# Mutating a minibinder against a mycobacterial 2Fe-2S iron-sulfur cluster-binding protein

Starting design, 85 residues: NEYKDLEYKIYRIKLKIYGKLVMDVEGYIEEIYRKGNWLYIKLIFRAKEGLDETEFQFKNFELIRKGDIVIVIDKYTTQIFELIQ

Target, from Mycobacterium sp.: MSRTVSVEPAGVVIELEPGENLLRAAQRCGYRWPTVCNGNAECGVCVAQVVSGFENCSEIASLERERIVALNKPVDGKARLACQLQIKGPITVHRRGVRLRAAADVDQTDA

Computed backbone of the complex, before any changes:
């Protein structure tokens, strides 16, 4: 049905295309999603916590699970790498630092 | 907080997972604290299009201070902070 990811705390809403992972969808829609490896599932930086809609999440592959374990995240399906996550229906995730690229937040430039 | 002095310094930040270098960025520690045998580190780092943020957590960790270098080690990972400034 609707493949919609609601991202907290920012309140961002991202609609995924069939077969598209969350990282790609965010980038396509003009959002910045924190990442270093840009989708290779190596660094784990893109990780997010699934808050609701767990039944709509794609199956977790062994590489993604291995990284979740190495990052000391729970292996109960709540921690997912955005670069590996596809959905078949609505979900909500928690991930700080997701924001619209075109409206770059001035505060983030003061690091 | 015994690690407060590590916050807001500019580092070259490297992360190895299972011995492989998977992160090598410039940034700083926004927050670092211990809770029991866990260490929590919030990072702000320079990415292609600006500053991004990420969080790491280390269980049963060892933190080693050696001059301008701080190394955090747990079972699967090694995170290295090399002072730049």
């Amino acid at each position: 049905m609707s493949r919609t990811v609601s991202v907290e705390p920012a309140g961002v809403v991202i609609e995924l295309e069939p077969g598209e992972n969350l990282l790609r969808a965010a980038q396509r829609c003009g959002y910045r999603w924190p990442t270093v490896c840009n989708g290779n599932a190596e660094c784990g930086v893109c990780v997010a916590q699934v808050v609701s809609g767990f039944e709509n999440c794609s199956e977790i592959a062994s590489l993604e699970r291995e990284r979740i374990v190495a990052l000391n995240k729970p292996v109960d399906g709540k921690a997912r790498l955005a670069c590996q996550l596809q959905i078949k229906g609505p979900i909500t995730v928690h991930r700080r630092g997701v924001r619209l690229r075109a409206a770059a937040d001035v505060d983030q430039t003061d690091a | 907080n015994e690690y407060k002095d590590l916050e807001y310094k500019i580092y070259r930040i490297k992360l190895k997972i299972y011995g492989k270098l998977v992160m090598d960025v410039e940034g700083y520690i926004e927050e670092i604290y211990r809770k029991g045998n866990w260490l929590y580190i919030k990072l702000i780092f320079r990415a292609k299009e600006g500053l991004d943020e990420t969080e790491f957590q280390f269980k049963n960790f060892e933190l080693i201070r050696k001059g301008d270098i701080v190394i955090v080690i747990d079972k699967y990972t090694t995170q290295i902070f090399e002072l730049i400034q």

The binder sits mainly on target loops. Its fourth strand makes backbone hydrogen bonds there and offers Asp52, Glu53 and Glu55 to target arginines. Binder Met23 and Phe45 cover target Val36, while binder Ile17, Tyr18, Phe56 and Tyr76 rest against the helix around target Ala70.

All structures and binding changes here come from computation, not experiment. Each mutant is built on, and compared with, the working design, meaning the best so far. Mutations always refer to the binder.

## Glu30Lys+Gly50Phe+Phe58Gln

Problem: Glu30 has no steady contact, loop residue Gly50 grazes target Arg32, and Phe58 grazes target Asn72. Could these mutations cost the binder some grip?

Solution: Yes, the predicted grip loosens sharply. No reliable pose emerges. Phenylalanine may not fit a loop shaped around glycine, or glutamine may replace Phe58 poorly within the fold.

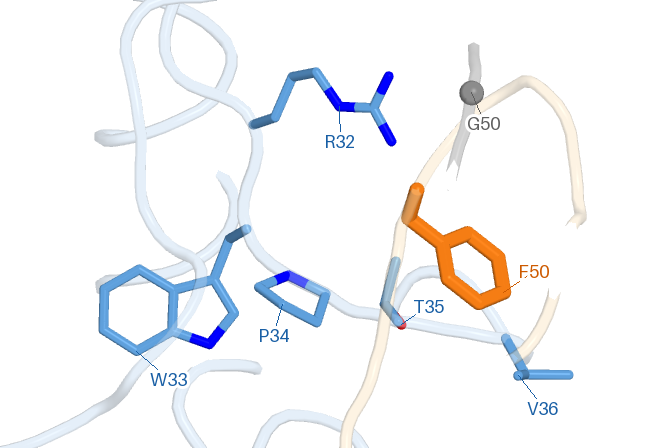
Gly50Phe laid onto the earlier pose near target Arg32 to Val36, with the old side chain gray, the new orange and target residues blue. Throughout, dashed lines are the polar contacts of just the one model drawn; the text goes by what most predictions agree on, which may be fewer bonds.

## Ala47Thr+Glu49Tyr

Problem: In the same loop, Ala47 makes no lasting contact, while Glu49 salt-bridges target Arg101 and hydrogen-bonds through its backbone to target Arg32. Would this mutant outcompete the working design?

Solution: Yes, it is predicted to, and it becomes the working design. Tyr49 keeps the backbone bond and lies against target Arg32, which Thr47 brushes. An aromatic face against arginine may outweigh the lost salt bridge, though either mutation could contribute.

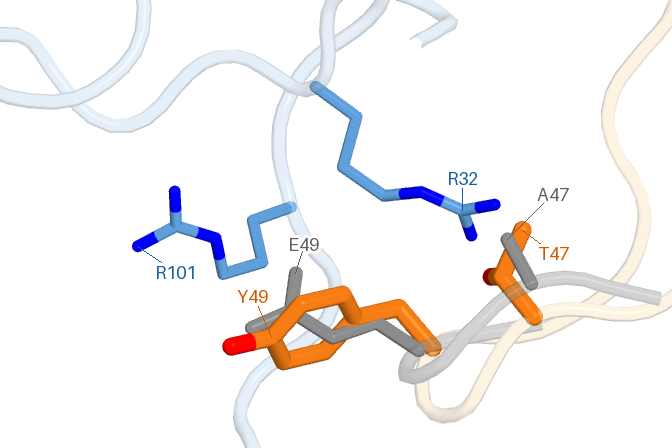
Ala47Thr+Glu49Tyr with target Arg32 and Arg101.

## Tyr18Lys+Ile32Met+Gln57Asp

Problem: Loop residue Tyr18 rests on target Ala70 and hydrogen-bonds to the target Glu66 backbone. Ile32 has no steady contact, and Gln57 hydrogen-bonds with target Asn72. Is there any binding benefit?

Solution: None; the set is a large predicted liability. Lys18 only skims target Glu66, and Met32 stays out of contact. Asp57 keeps its backbone bond and salt-bridges target Lys73, but its shorter side chain loses the bond to the target Asn72 backbone, one possible cost.

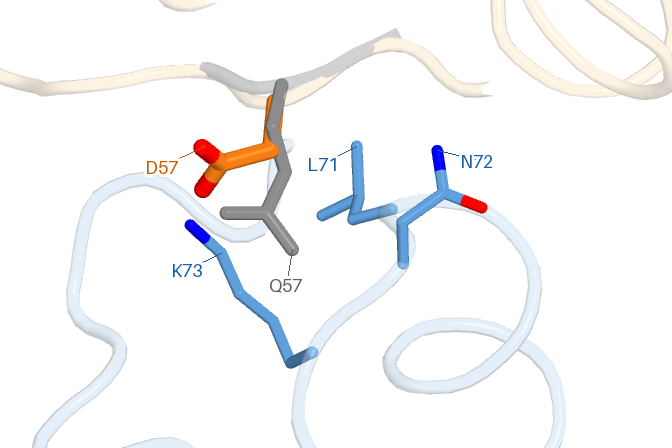
Gln57Asp with target Leu71, Asn72 and Lys73.

## Tyr18Gly+Val22Thr

Problem: Tyr18 meets target Glu66 and Ala70, and Val22, in the second strand, sits against target Glu42 and Cys43. What is the expected binding outcome?

Solution: Probably much diminished binding. Gly18 loses the helix contacts, while Thr22 keeps valine's partners. Glycine may loosen the loop, or threonine's hydroxyl may be poorly accommodated.

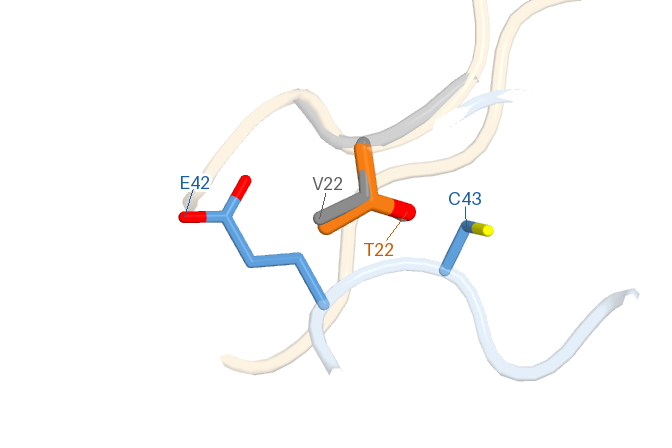
Val22Thr with target Glu42 and Cys43.

## Lys20Arg+Asp52Glu+Phe56Val

Problem: Lys20 salt-bridges target Glu42. Asp52 pairs with target Arg32 and Arg99 beside Pro34, and Phe56 covers target Leu71. What would you expect from these mutations?

Solution: Expect far weaker binding, with no dependable pose. Both charges are preserved, so the trouble may be altered reach or valine's smaller hydrophobic surface.

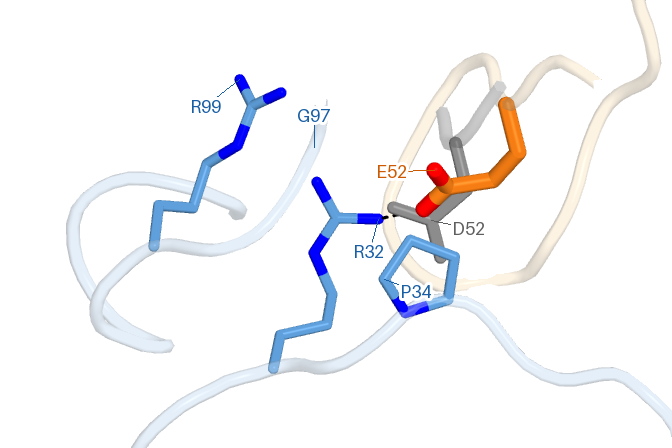
Asp52Glu with target Arg32, Pro34, Gly97 and Arg99.

## Phe45Gln+Asp74Glu

Problem: Phe45, in the third strand, covers target Val36 and Val45. Loop residue Asp74 hydrogen-bonds to target Asn72. Could this pair weaken the binder's hold?

Solution: Yes, the modelled hold weakens greatly, and the binder's placement becomes uncertain. Polar glutamine likely suits the valines poorly, and glutamate may overshoot aspartate's hydrogen bond.

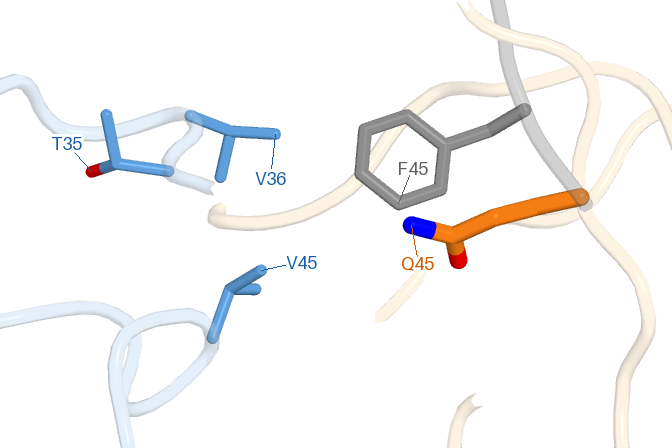
Phe45Gln with target Thr35, Val36 and Val45.

## Lys42Arg+Phe45Trp

Problem: Lys42 currently has no steady contact, and Phe45, on the same strand, covers target Val36 and Val45. Would this mutant outcompete the working design?

Solution: Yes, by prediction it would, and both mutations carry forward. Trp45 keeps both valine contacts, plausibly covering them more fully, while Arg42 sits near the like charge of target Arg96. Binder Thr54 gains a hydrogen bond to target Arg95, and binder Tyr49 loses its backbone bond to target Arg32. Tryptophan is the likelier contributor, but is not tried alone.

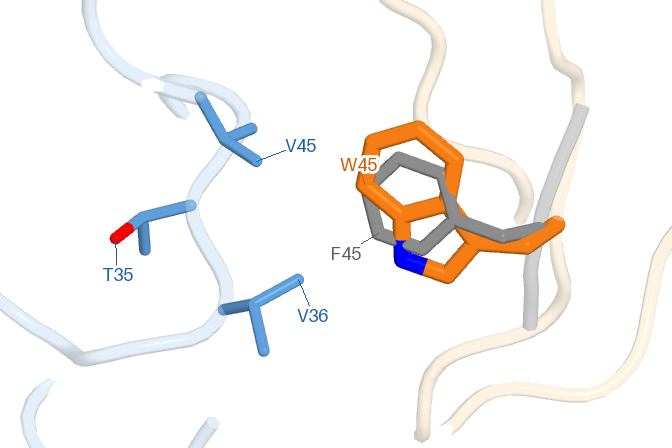
Phe45Trp with target Thr35, Val36 and Val45.

## Tyr18Pro+Lys48Glu+Tyr49Glu

Problem: Tyr18 rests on target Ala70, and Lys48 has no steady partner. Tyr49 lies against target Arg32, Arg101 and Gln108, with a backbone bond to target Arg99. Is any benefit predicted?

Solution: None; predicted binding suffers badly. Pro18 and Glu48 make no lasting contacts. Glu49 keeps the backbone bond and salt-bridges target Arg32 and Arg101. This again suggests that a ring serves better than a charge here, although proline could also distort its own loop.

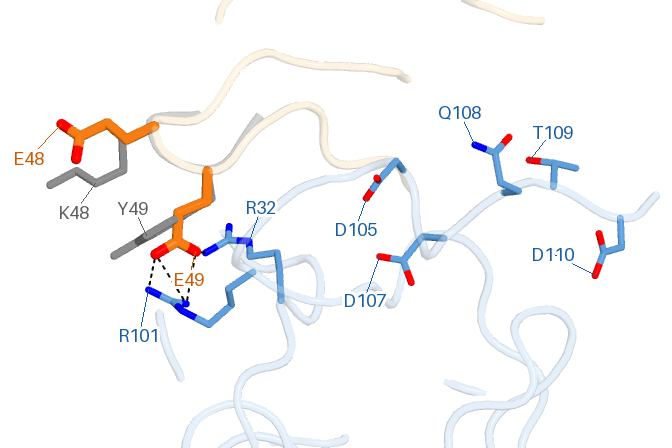
Lys48Glu+Tyr49Glu with target Arg32, Arg101 and nearby residues from Asp105 to Asp110.

## Tyr18Asn+Thr77Val

Problem: Tyr18 rests on target Ala70, which Thr77, in the seventh strand, only brushes. What binding outcome is expected?

Solution: Probably unchanged binding, so the working design stays. Asn18 loses contact, and Val77 skims target Ala70 and Leu71. Binder Ile17 gains packing on target Leu71, and binder Glu55 a backbone bond to target Lys73. These gains may compensate, or the Tyr18 ring may simply be dispensable.

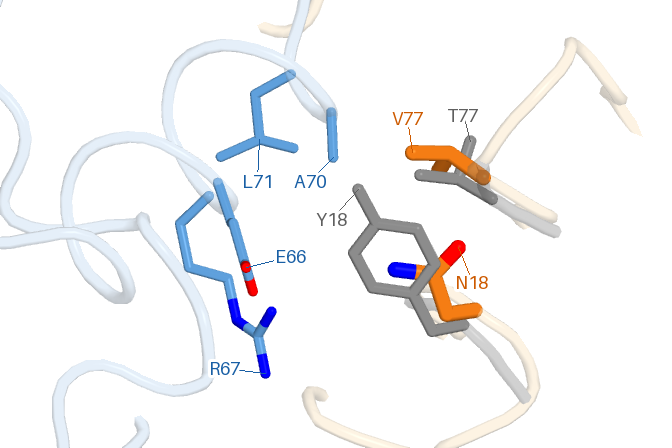
Tyr18Asn+Thr77Val with target Glu66, Arg67, Ala70 and Leu71.

## Leu51Gln+Asp74His

Problem: Leu51, in the fourth strand, makes a backbone bond to target Arg99, and Asp74 hydrogen-bonds to target Asn72. What would you expect against the target?

Solution: Expect much weaker binding. Both bonds survive and His74 adds packing on target Asn72, though binder Thr54 loses its bond to target Arg95. These contacts do not explain so large a drop.

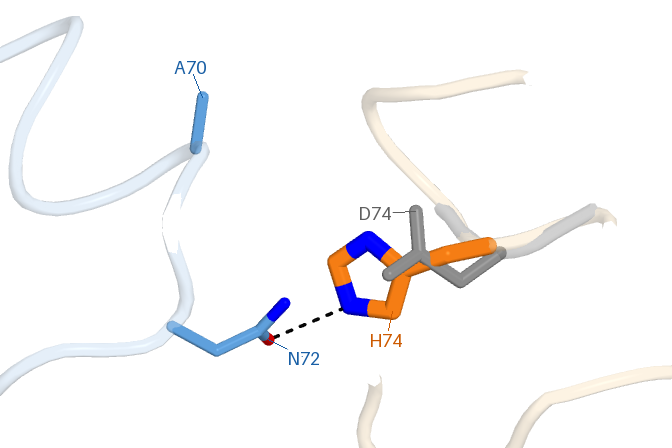
Asp74His with target Ala70 and Asn72.

## Met23Asn+Glu53Trp+Asp74Asn

Problem: Met23 covers target Val36, and Asp74 bonds to target Asn72. Glu53 makes a backbone bond to target Arg95, lies along target Arg96 and Gly97, and salt-bridges that Arg96. Could these mutations cost some grip?

Solution: Yes, the computed grip loosens drastically, leaving no trustworthy pose. Removing two negative charges and making a hydrophobic contact polar could each do harm.

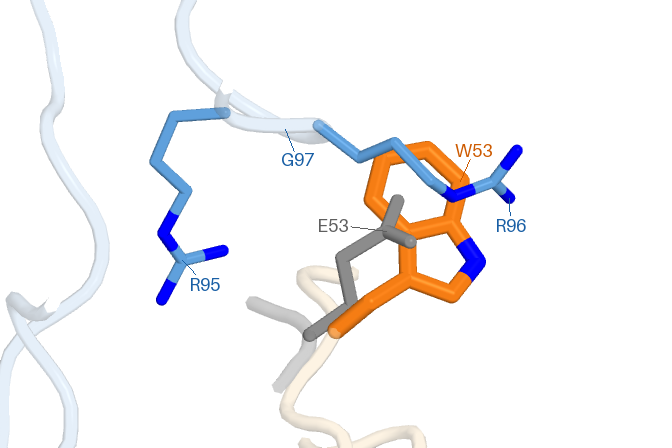
Glu53Trp laid onto the earlier pose, with target Arg95, Arg96 and Gly97.

## Ile17Ala+Glu53Gln+Phe58Tyr

Problem: Ile17, in the first strand, leans on target Arg67. Glu53 salt-bridges target Arg96, and Phe58 grazes target Asn72. Would this mutant outcompete the working design?

Solution: No, it is predicted to lose heavily, and its pose is unresolved. Glutamine keeps glutamate's shape without its charge, which may matter, but the trimmed Ile17 and added hydroxyl at 58 are also suspects.

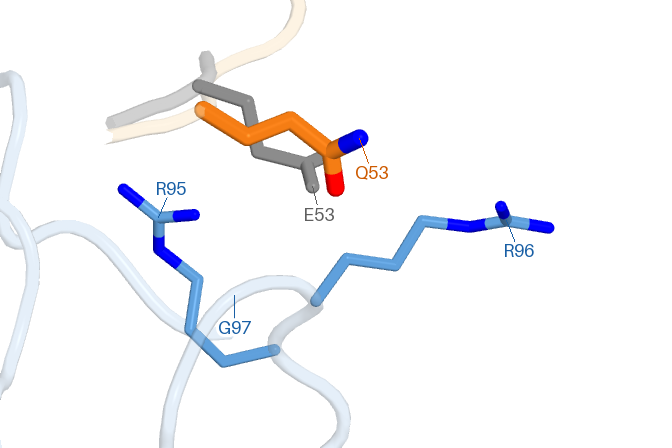
Glu53Gln with target Arg95, Arg96 and Gly97.

## Leu51Glu+Thr77Met+Gln79Leu

Problem: Leu51 bonds through its backbone to target Arg99, Thr77 brushes target Ala70, and Gln79 has no steady contact. Is there any binding benefit?

Solution: Yes, a predicted benefit, and this becomes the working design. Met77 packs against target Leu71, Glu51 keeps the backbone bond, and Leu79 stays out of contact. Binder Thr54 loses its bond to target Arg95, so that bond seems dispensable. Methionine's hydrophobic reach and extra negative charge near the arginines may both help.

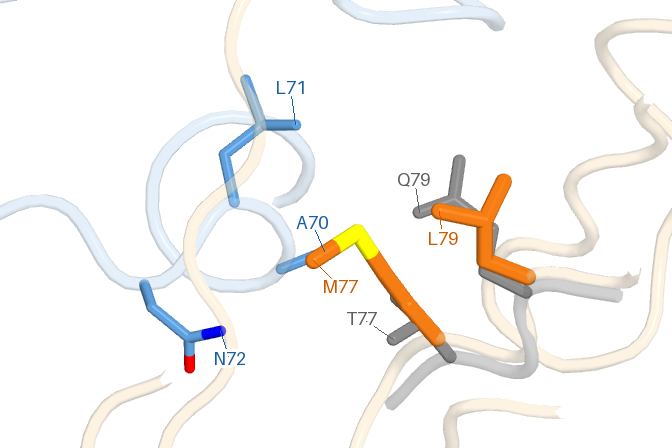
Thr77Met+Gln79Leu with target Ala70, Leu71 and Asn72.

## Arg42Lys+Asp74Phe

Problem: Arg42 sits near the positive charge of target Arg96, and Asp74 hydrogen-bonds to target Asn72. What is the expected binding outcome?

Solution: Probably greatly diminished binding, with no convincing pose. Earlier working designs tolerate Lys42, so suspicion falls on Phe74, a bulky side chain unable to make aspartate's hydrogen bond.

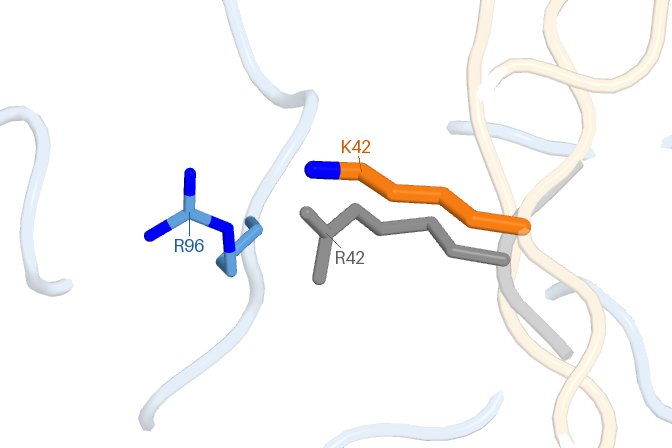
Arg42Lys with target Arg96.

## Val22Glu+Tyr49Phe+Phe58Trp

Problem: Val22 sits against target Glu42 and Cys43. Tyr49 lies on target Arg32 and Arg101 and backbone-bonds to target Arg99, while Phe58 grazes target Asn72. What would you expect?

Solution: Expect far weaker binding; the binder finds no clear placement. Glu22 would plausibly repel target Glu42, though the missing hydroxyl at 49 or the larger ring at 58 may share the cost.

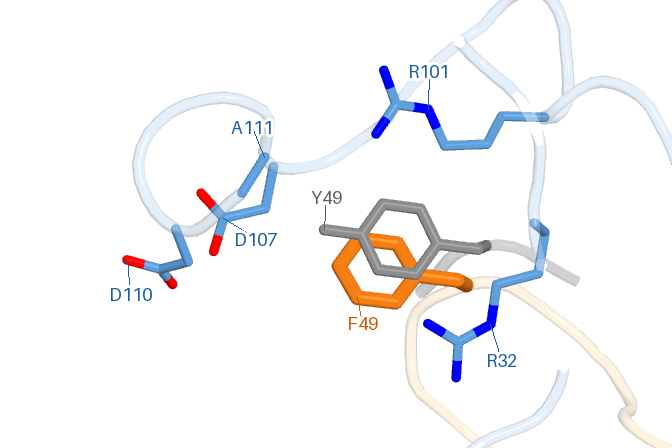
Tyr49Phe laid onto the earlier pose, with target Arg32, Arg101, Asp107, Asp110 and Ala111.

## Asp52Asn+Glu53His+Thr54Ile

Problem: Asp52 salt-bridges target Arg32 and Arg99, Glu53 salt-bridges target Arg96, and Thr54 skims target Val45 and Arg95. Could these mutations loosen the grip?

Solution: Yes, the predicted grip loosens greatly. Asn52 only grazes target Pro34 and Arg99, and His53 trades the salt bridge for a hydrogen bond. Binder Tyr49 shifts from target Arg101 to Asp105. Ile54 packs against target Val45 and binder Glu30 pairs with target Arg96, but these apparently cannot replace the strand's lost charges.

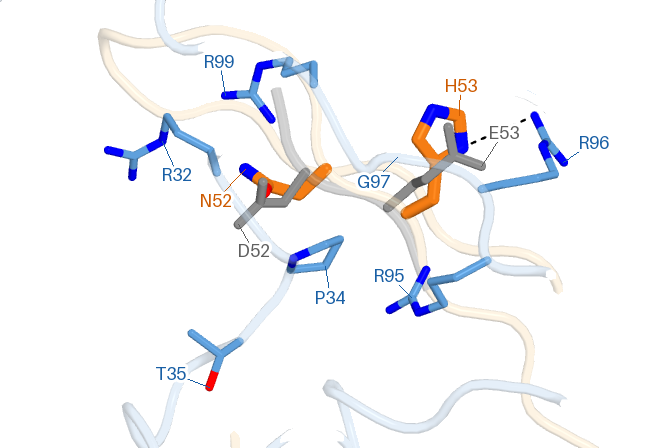
Asp52Asn+Glu53His with target Arg32, Pro34, Thr35, Arg95, Arg96, Gly97 and Arg99.

## Tyr18Met+Lys48Arg+Asp52Gln

Problem: Tyr18 rests on target Ala70, Lys48 brushes target Asp110, and Asp52 bridges target Arg32 and Arg99. Would this mutant outcompete the working design?

Solution: No, it is predicted to fall far behind. Met18 and Arg48 make only glancing contacts, and Gln52 lies against target Arg32 without salt bridges. Binder Tyr49 and Glu51 lose their backbone bonds to target Arg99, despite new links from binder Tyr49 to target Arg32 and binder Glu53 to target Arg95. Asp52 may hold this whole stretch in place.

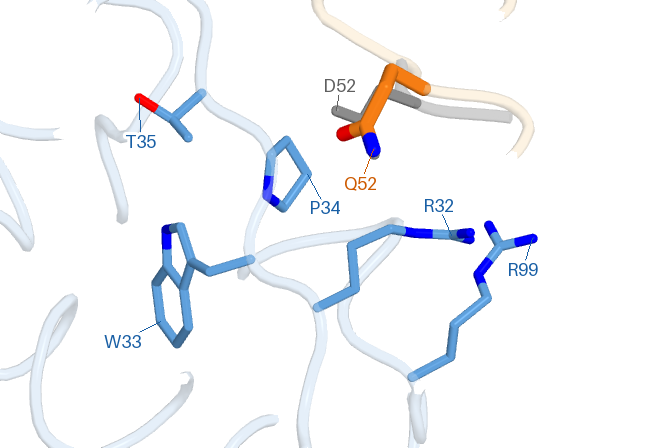
Asp52Gln with target Arg32, Trp33, Pro34, Thr35 and Arg99.

## What this target wants from a binder

The best design carries Lys42Arg+Phe45Trp+Ala47Thr+Glu49Tyr+Leu51Glu+Thr77Met+Gln79Leu. Its interface is modelled with confidence, and its predicted binding is far better than the starting design's.

Final sequence: NEYKDLEYKIYRIKLKIYGKLVMDVEGYIEEIYRKGNWLYIRLIWRTKYGEDETEFQFKNFELIRKGDIVIVIDKYMTLIFELIQ

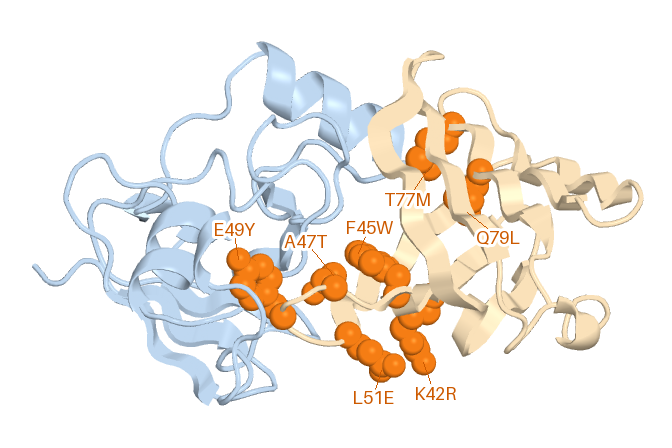
The final complex, with the target pale blue, the binder pale orange and side chains that differ from the start as orange spheres.

No mutation is tried alone, so each position's role is an inference. The predictions favor an acidic fourth strand, hydrogen-bonded through its backbone, with Asp52 between target Arg32 and Arg99 and Glu53 beside target Arg96. Next to it, they favor tyrosine over glutamate at binder position 49, lying against target arginines.

They also favor hydrophobic cover: binder Trp45 and Met23 over target Val36, Val22 beside target Cys43, and Phe56 and Met77 on target Leu71. At target Asn72, they favor keeping the binder's polar Gln57 and Asp74. The Tyr18 ring appears replaceable in at least one setting.

The predictions argue against neutralizing or lengthening Asp52, neutralizing Glu53, and putting polar side chains at binder positions 22, 23 or 45. Every mutant that replaces Asp74 or Phe58 also fares much worse, even when the substitution looks conservative.